Designing an antibody against a DUF1659 protein

The starting design was an antibody Fv set against a helical face and neighbouring loop of a DUF1659 domain-containing protein from Metabacillus fastidiosus. Structures and outcomes alike were computed, so every effect on binding is a prediction. Numbering is sequential along each chain.

Target: MPVKKSLMTRSLVLLKNEGIDENGKSVLKRYTYPHINEGATNDSLFAAGNALASLYKGTTPAINTLDNSLLYQ

Starting design: VH: EVQLLESGGGLVQPGGSLRLSCAASGFTISNAIMSWVRQAPGKGLEWVSTIISVVNQPYDAESVKGRFTISRDNSKNTLYLQMNSLRAEDTAVYYCAKLIWYSVNGRTYNYLDPWGQGTLVTVSS VL: QSALTQPRSVSGSPGQSVTISCTGTRSDIGGGGSVSWYQQHPGKAPKVIIYDVSKRRSGVPDRFSGSKSGNTASLTISGLQAEDEADYYCSAREKIKQLFGGGTKVTVL

This is the structural model for those sequences.
Amino acid sequence: MPVKKSLMTRSLVLLKNEGIDENGKSVLKRYTYPHINEGATNDSLFAAGNALASLYKGTTPAINTLDNSLLYQ
Amino acid sequence: EVQLLESGGGLVQPGGSLRLSCAASGFTISNAIMSWVRQAPGKGLEWVSTIISVVNQPYDAESVKGRFTISRDNSKNTLYLQMNSLRAEDTAVYYCAKLIWYSVNGRTYNYLDPWGQGTLVTVSS
Amino acid sequence: QSALTQPRSVSGSPGQSVTISCTGTRSDIGGGGSVSWYQQHPGKAPKVIIYDVSKRRSGVPDRFSGSKSGNTASLTISGLQAEDEADYYCSAREKIKQLFGGGTKVTVL
């Protein structure tokens, strides 16, 4: 039987670079929005990520998803 | 063909409640950023509320915060505005609109397109 | 009280040009801020005609143009026609908050 994969949960993850600390290291913050429905398109997630990024200081190096999937037969 | 159709407007007394609906067709509201904008008779446009549907995050104008609640029902492809503690100054035509928001090469584009036809809410004794 | 300032009215004869100003602040119109313009005929819903300062929405005649300088955006209607008689609203964004101008009535004489 071929192994199948089913998306169980998805979160939108916004990575922000909020500046540098006193030691010259980047201050990275991670903002997670859970419970994204499986019907969300990549374009809609990217648009949401950009809108949400406007609420936080700093640049936005990444807009990611965090996916949890079941493997089964 | 993308379309928005508001309903639920009417006459209500001060302190009352009303729920507006905005039925969407031609696109899926669960993937959209949606807004309510109102226009008092003879006056200009005023932003009321926005929801980032995919993450279910609402944002309200100060004039309605705590009284109005934007929401959506993805199974009905419908946007809602629950209006409580209504006041005379809430009298307006209420429009729903899709908020286009995206970035290309570091430039952000945002504008409202399309708009529904509007639904009139009158708050009067 | 609108967050963006527009003249209450402008007028012109057919074929002339009219310009509508929209003044805000560094946090909305200024910098790299996106500006949009909406046309509203009486009894109708608004419709976007210009977005991202100067881009025309599909189907909008090229006699409509937009620009900005500093904290002031401008909509220019060249070759004014009777159907251009409407109310015009500018809009900009301060984070998630949508701002509108008070509206400008364009009258064709």

Heavy CDR-H2 made most of the contact, with Ile52, Val54, Val55, Gln57 and Tyr59 covering a largely hydrophobic target patch that included Tyr33, Ile36, Leu45, Ala48, Leu52 and Leu55. Heavy Asn31 hydrogen-bonded to target Ser44 and the Thr41 backbone. Heavy Trp101 lay against target Ala51, and light Ile96 against target Leu55. This was the first working design.

1. Methionine in place of heavy Ser30 and tryptophan in place of heavy Val54 sharply lowered predicted affinity. Ser30 had grazed target Asn37, while Val54 had rested against target Ala40 and Leu45. The variant could not be placed reliably, so crowding by the large indole is only a guess.

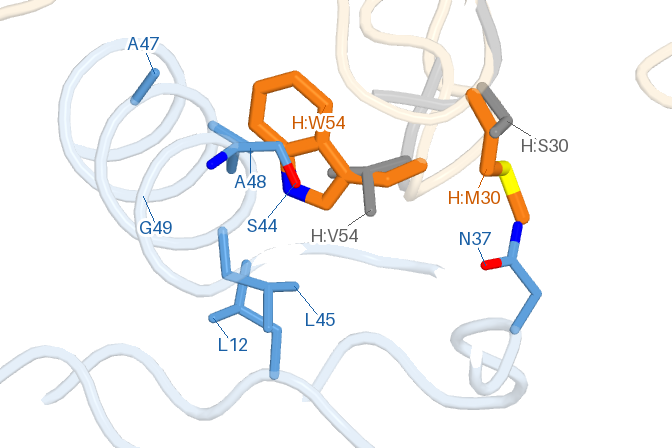
Heavy Trp54 and Met30 overlaid on the earlier pose near target Asn37, Ser44 and Leu45, with old side chains gray, new ones orange and target residues blue. Throughout, dashed lines are the polar contacts of just the one model drawn; the text follows the consensus of the predictions, so the two can differ.

2. With valine in place of heavy Ile52 and leucine in place of heavy Val55, predicted affinity trailed the working design's. The shorter Val52 scarcely reached target Ala48 and Leu52, and Leu55 traded target Ile36 and Leu52 for Ala48. The hydrophobic fit probably loosened.

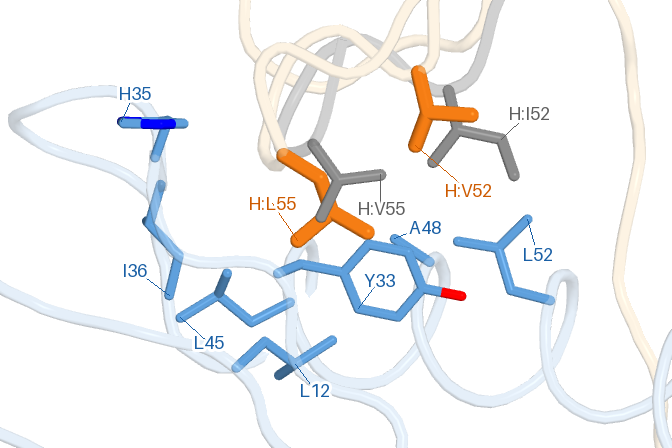
Heavy Val52 and Leu55 beside target Tyr33, Ile36, Ala48 and Leu52.

3. Isoleucine in place of heavy Val54 and tyrosine in place of heavy Ser103 reduced modelled affinity. Ile54 exchanged target Ala40 for Ile36, Ser44 and Ala48, and Tyr103 leaned on target Phe46 and Asn50, which serine had only brushed. Heavy Asn31 lost its hydrogen bonds, however, perhaps outweighing the added packing.

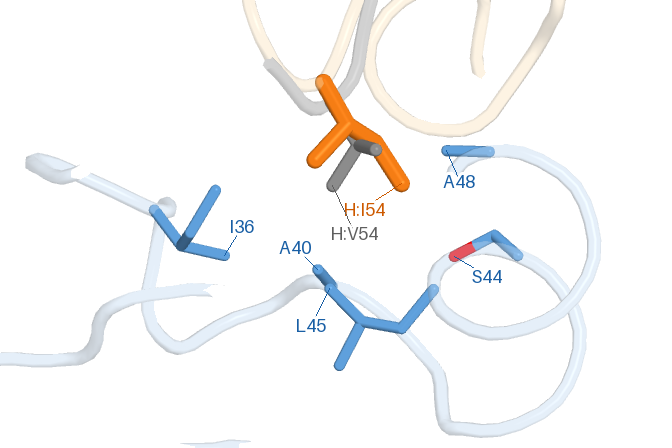
Heavy Ile54 among target Ile36, Ala40, Ser44, Leu45 and Ala48.

4. Aspartate in place of heavy Asn56 and tyrosine in place of light Arg93 raised predicted affinity, and both were carried forward. Neither position touched the target consistently before or after. Heavy Trp101 gained contact with target Asn50, and light Lys95 with target Leu55, suggesting an indirect effect.

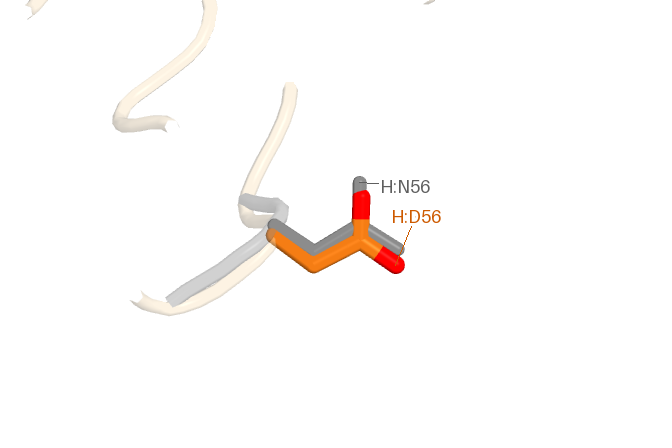
Heavy Asp56 in place of asparagine, with no target residue close enough to draw.

5. With phenylalanine in place of both heavy Val55 and heavy Tyr59, computed affinity fell below the working design's. Phe55 kept valine's partners and added target Ala48, while Phe59 still met target Leu55. Heavy Gln57 lost target Tyr33, but the contacts offered no clear explanation.

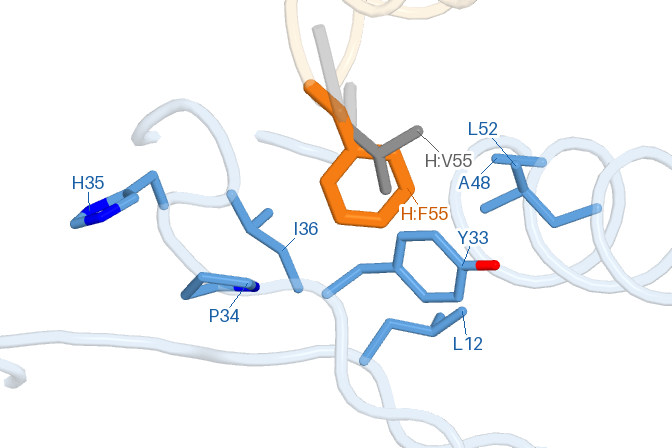
Heavy Phe55 beside target Leu12, Tyr33, Ile36, Ala48 and Leu52.

6. Tyrosine in place of light Lys95 and leucine in place of light Ile96 reduced predicted affinity. Tyr95 met target Ser54 and Leu55 as lysine had, and Leu96 kept target Leu55 while adding Ala51. Heavy Val55 slipped off target Leu52, a possible cost of the altered fit.

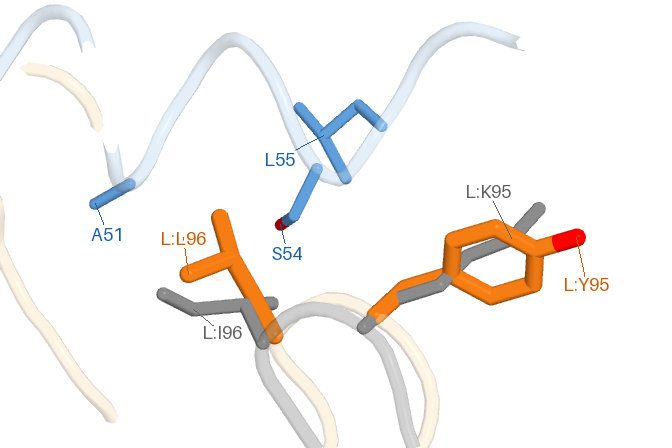
Light Tyr95 and Leu96 near target Ala51, Ser54 and Leu55.

7. Isoleucine in place of heavy Tyr59 and tyrosine in place of light Ile96 greatly lowered modelled affinity. Tyr96 still touched target Leu55, but Ile59 no longer reached it, and light Lys95 lost it too. This exposed leucine's hydrophobic side chain was probably less well covered.

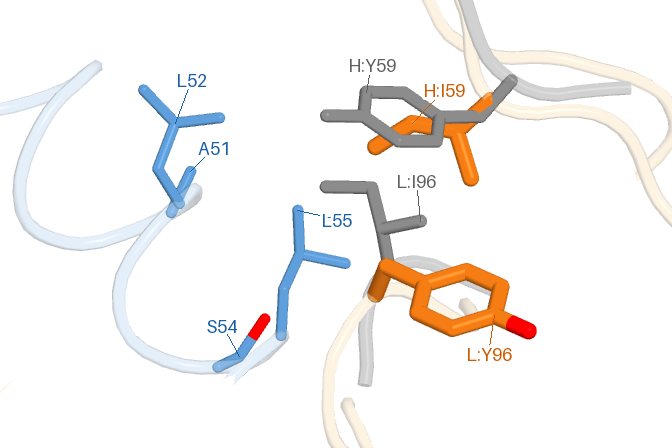
Heavy Ile59 and light Tyr96 near target Leu52 and Leu55.

8. With histidine in place of both heavy Ser103 and light Ile96, predicted affinity lagged far behind the working design's. His103 pressed closer to target Phe46 and Asn50, and His96 kept target Leu55, though light Lys95 again lost it. A polar ring may suit that leucine less well than isoleucine does.

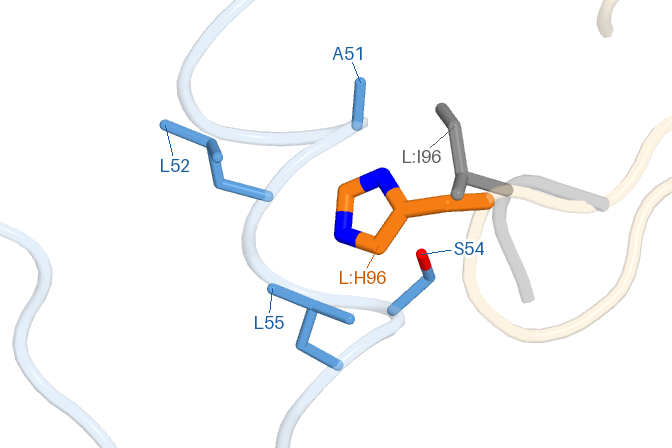
Light His96 near target Ala51, Leu52, Ser54 and Leu55.

9. Threonine in place of heavy Asn31 and leucine in place of light Lys95 severely reduced computed affinity. Leu95 retained lysine's partners. Thr31 still touched target Ser44 but no longer hydrogen-bonded to it or to the Thr41 backbone, suggesting that the reach of asparagine's amide mattered.

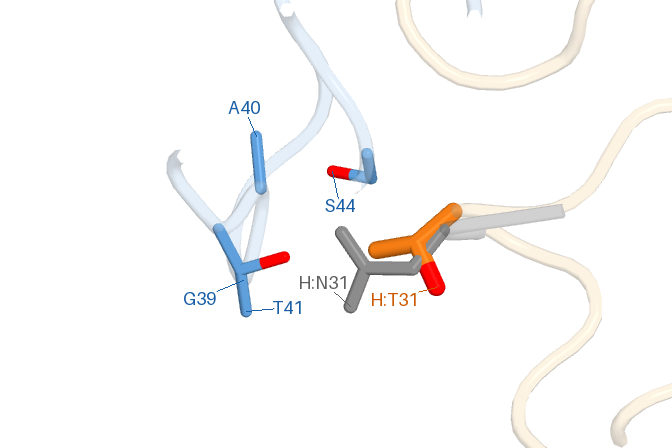
Heavy Thr31 beside target Gly39, Ala40, Thr41 and Ser44.

10. Glutamate in place of heavy Gln57 and isoleucine in place of heavy Pro58 raised predicted affinity, and both joined the working design. Glu57 kept target Tyr33 and added Leu52, while position 58 stayed clear of the target. Heavy Ser53 and Val54 gained backbone hydrogen bonds to target Asn37, and heavy Asn31 bonded to the target Gly39 backbone. Removing proline's constraint may have helped CDR-H2 settle, although similar Asn37 bonds had appeared in rejected variants.

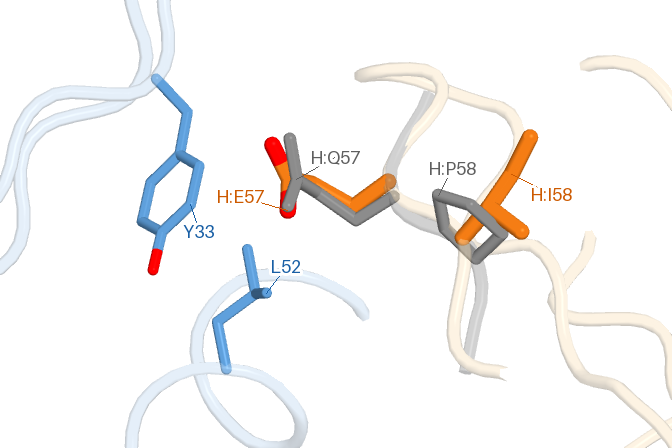
Heavy Glu57 and Ile58 with target Tyr33 and Leu52.

11. With lysine in place of heavy Tyr102 and phenylalanine in place of light Arg57, modelled affinity exceeded the working design's, and both were kept. Neither position made lasting target contact in either form. Heavy Ile33 now met target Ala47, light Tyr93 touched target Ser54, and the light Ile96 backbone hydrogen-bonded to that serine, which heavy Trp101 and light Lys95 left. The benefit was presumably indirect.

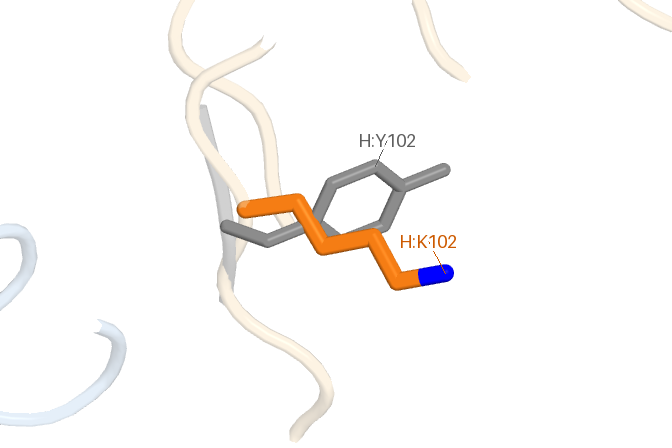
Heavy Lys102 in place of tyrosine, with no target residue close enough to draw.

12. Leucine in place of heavy Val54 and phenylalanine in place of light Ile96 steeply reduced predicted affinity. Leu54 added target Ile36 and Ala48 but lost the backbone bond with Asn37, and heavy Asn31 lost its bonds to target Gly39 and Thr41. Phe96 gave up target Ala51 and the Ser54 bond. Extra bulk seemed to disturb the polar anchors.

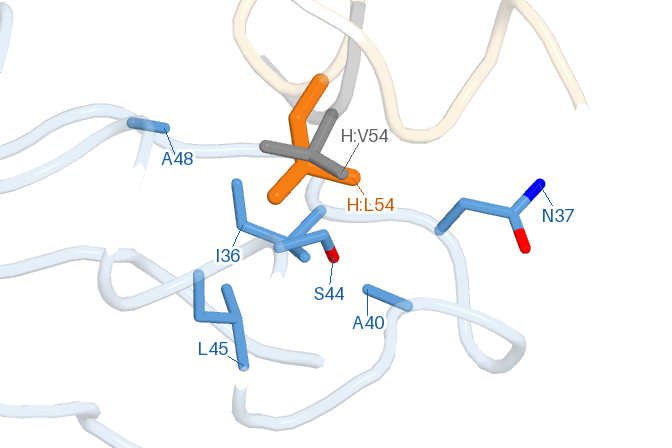
Heavy Leu54 among target Ile36, Asn37, Ala40, Leu45 and Ala48.

13. Glutamine in place of heavy Asp56 and arginine in place of light Tyr93 greatly lowered computed affinity. Asp56 had by now formed a hydrogen bond to target Asn37, which Gln56 kept while adding the target His35 backbone. The restored Arg93 missed target Ser54, and light Ile96 lost that serine and target Leu52, hinting that tyrosine had supported CDR-L3.

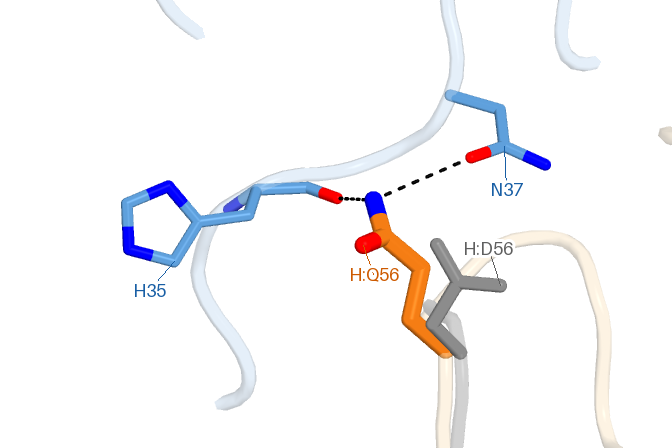
Heavy Gln56 beside target His35 and Asn37.

14. With proline in place of heavy Ile33 and lysine in place of heavy Val54, predicted affinity fell far short of the working design's. The binder shifted, and Pro33 met target Ala51 instead of Ala47. Lys54 kept only target Ser44, losing Asn37, Ala40 and Leu45. A long, charged side chain probably fitted this nonpolar spot poorly.

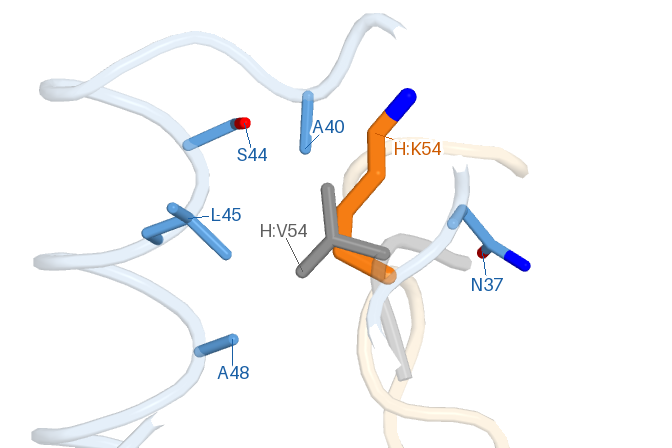
Heavy Lys54 near target Asn37, Ala40, Ser44 and Leu45.

15. Tyrosine in place of heavy Asn31 and serine in place of heavy Glu57 sharply reduced modelled affinity. Tyr31 kept the hydrogen bond to target Gly39 but lost those to Thr41 and Ser44. The short Ser57 left target Tyr33 and only skimmed Leu52. Either loss could have contributed.

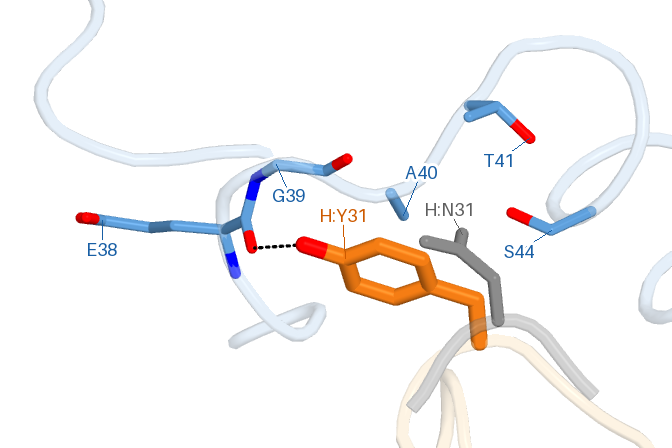
Heavy Tyr31 beside target Gly39, Ala40, Thr41 and Ser44.

16. Valine in place of both heavy Ile33 and heavy Trp101 greatly lowered predicted affinity. Val33 no longer reached target Ala47. Val101 still touched target Asn50 and Ala51, but presumably covered less of the helix than the broad indole had.

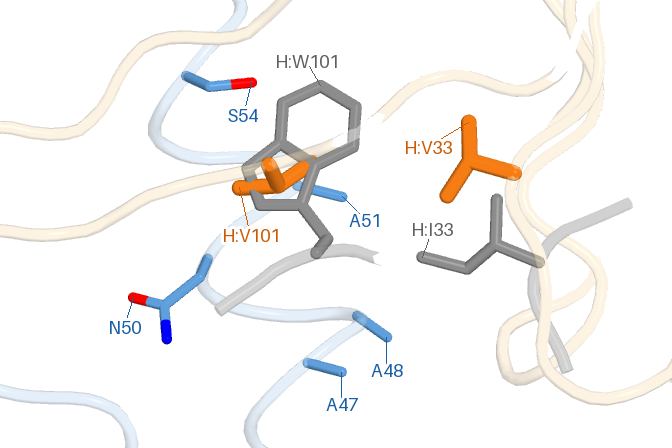
Heavy Val33 and Val101 near target Ala47, Asn50 and Ala51.

17. With glycine in place of heavy Ile33 and tyrosine in place of heavy Asp56, computed affinity trailed the working design's by a wide margin. Gly33 lost target Ala47, while Tyr56 kept the Asn37 bond and spread over target His35 and Ile36. The binder shifted and heavy Asn31 lost its bonds to the target backbone, a likely cost.

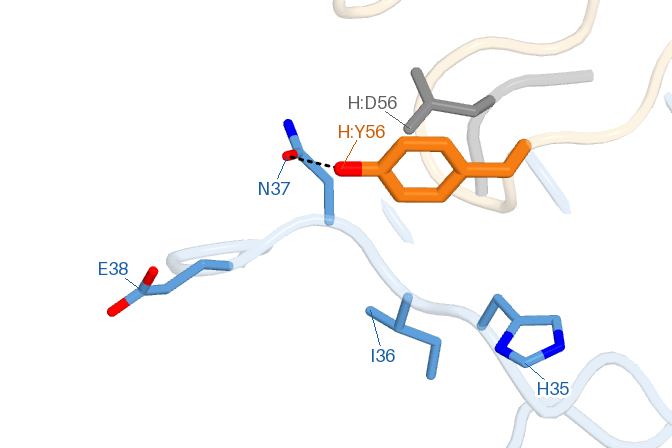
Heavy Tyr56 beside target His35, Ile36 and Asn37.

The best design was the one from trial 11, carrying heavy Asp56, Glu57, Ile58 and Lys102 with light Phe57 and Tyr93. It was predicted to bind far better than the start, with a confidently modelled interface.

Final design: VH: EVQLLESGGGLVQPGGSLRLSCAASGFTISNAIMSWVRQAPGKGLEWVSTIISVVDEIYDAESVKGRFTISRDNSKNTLYLQMNSLRAEDTAVYYCAKLIWKSVNGRTYNYLDPWGQGTLVTVSS VL: QSALTQPRSVSGSPGQSVTISCTGTRSDIGGGGSVSWYQQHPGKAPKVIIYDVSKRFSGVPDRFSGSKSGNTASLTISGLQAEDEADYYCSAYEKIKQLFGGGTKVTVL

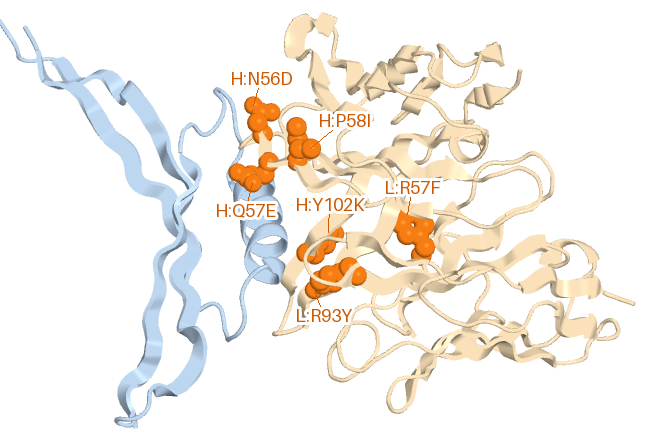
The final complex, with the target pale blue, the binder pale orange and side chains differing from the start as orange spheres.

Because replacements came in pairs, preferences at single positions are inferences. The predictions favored polar anchors around the target's loop: asparagine at heavy 31 for target Gly39, Thr41 and Ser44, and the CDR-H2 backbone with a short aspartate at heavy 56 for target Asn37. The hydrophobic face favored branched aliphatic side chains, with isoleucine at heavy 33 and 52 and light 96, and compact valine at heavy 54 and 55. Around these, the models preferred tyrosine at heavy 59 for target Leu55, tryptophan at heavy 101 for target Ala51, glutamate at heavy 57 for target Tyr33 and Leu52, and tyrosine at light 93 for target Ser54.

The predictions argued against enlarging heavy Val54, Val55 or Ser103, shortening heavy Ile33 or Ile52, and replacing heavy Asn31 or light Ile96. They favored preserving this central fit and varying its margins, since added contact often came with lost hydrogen bonds.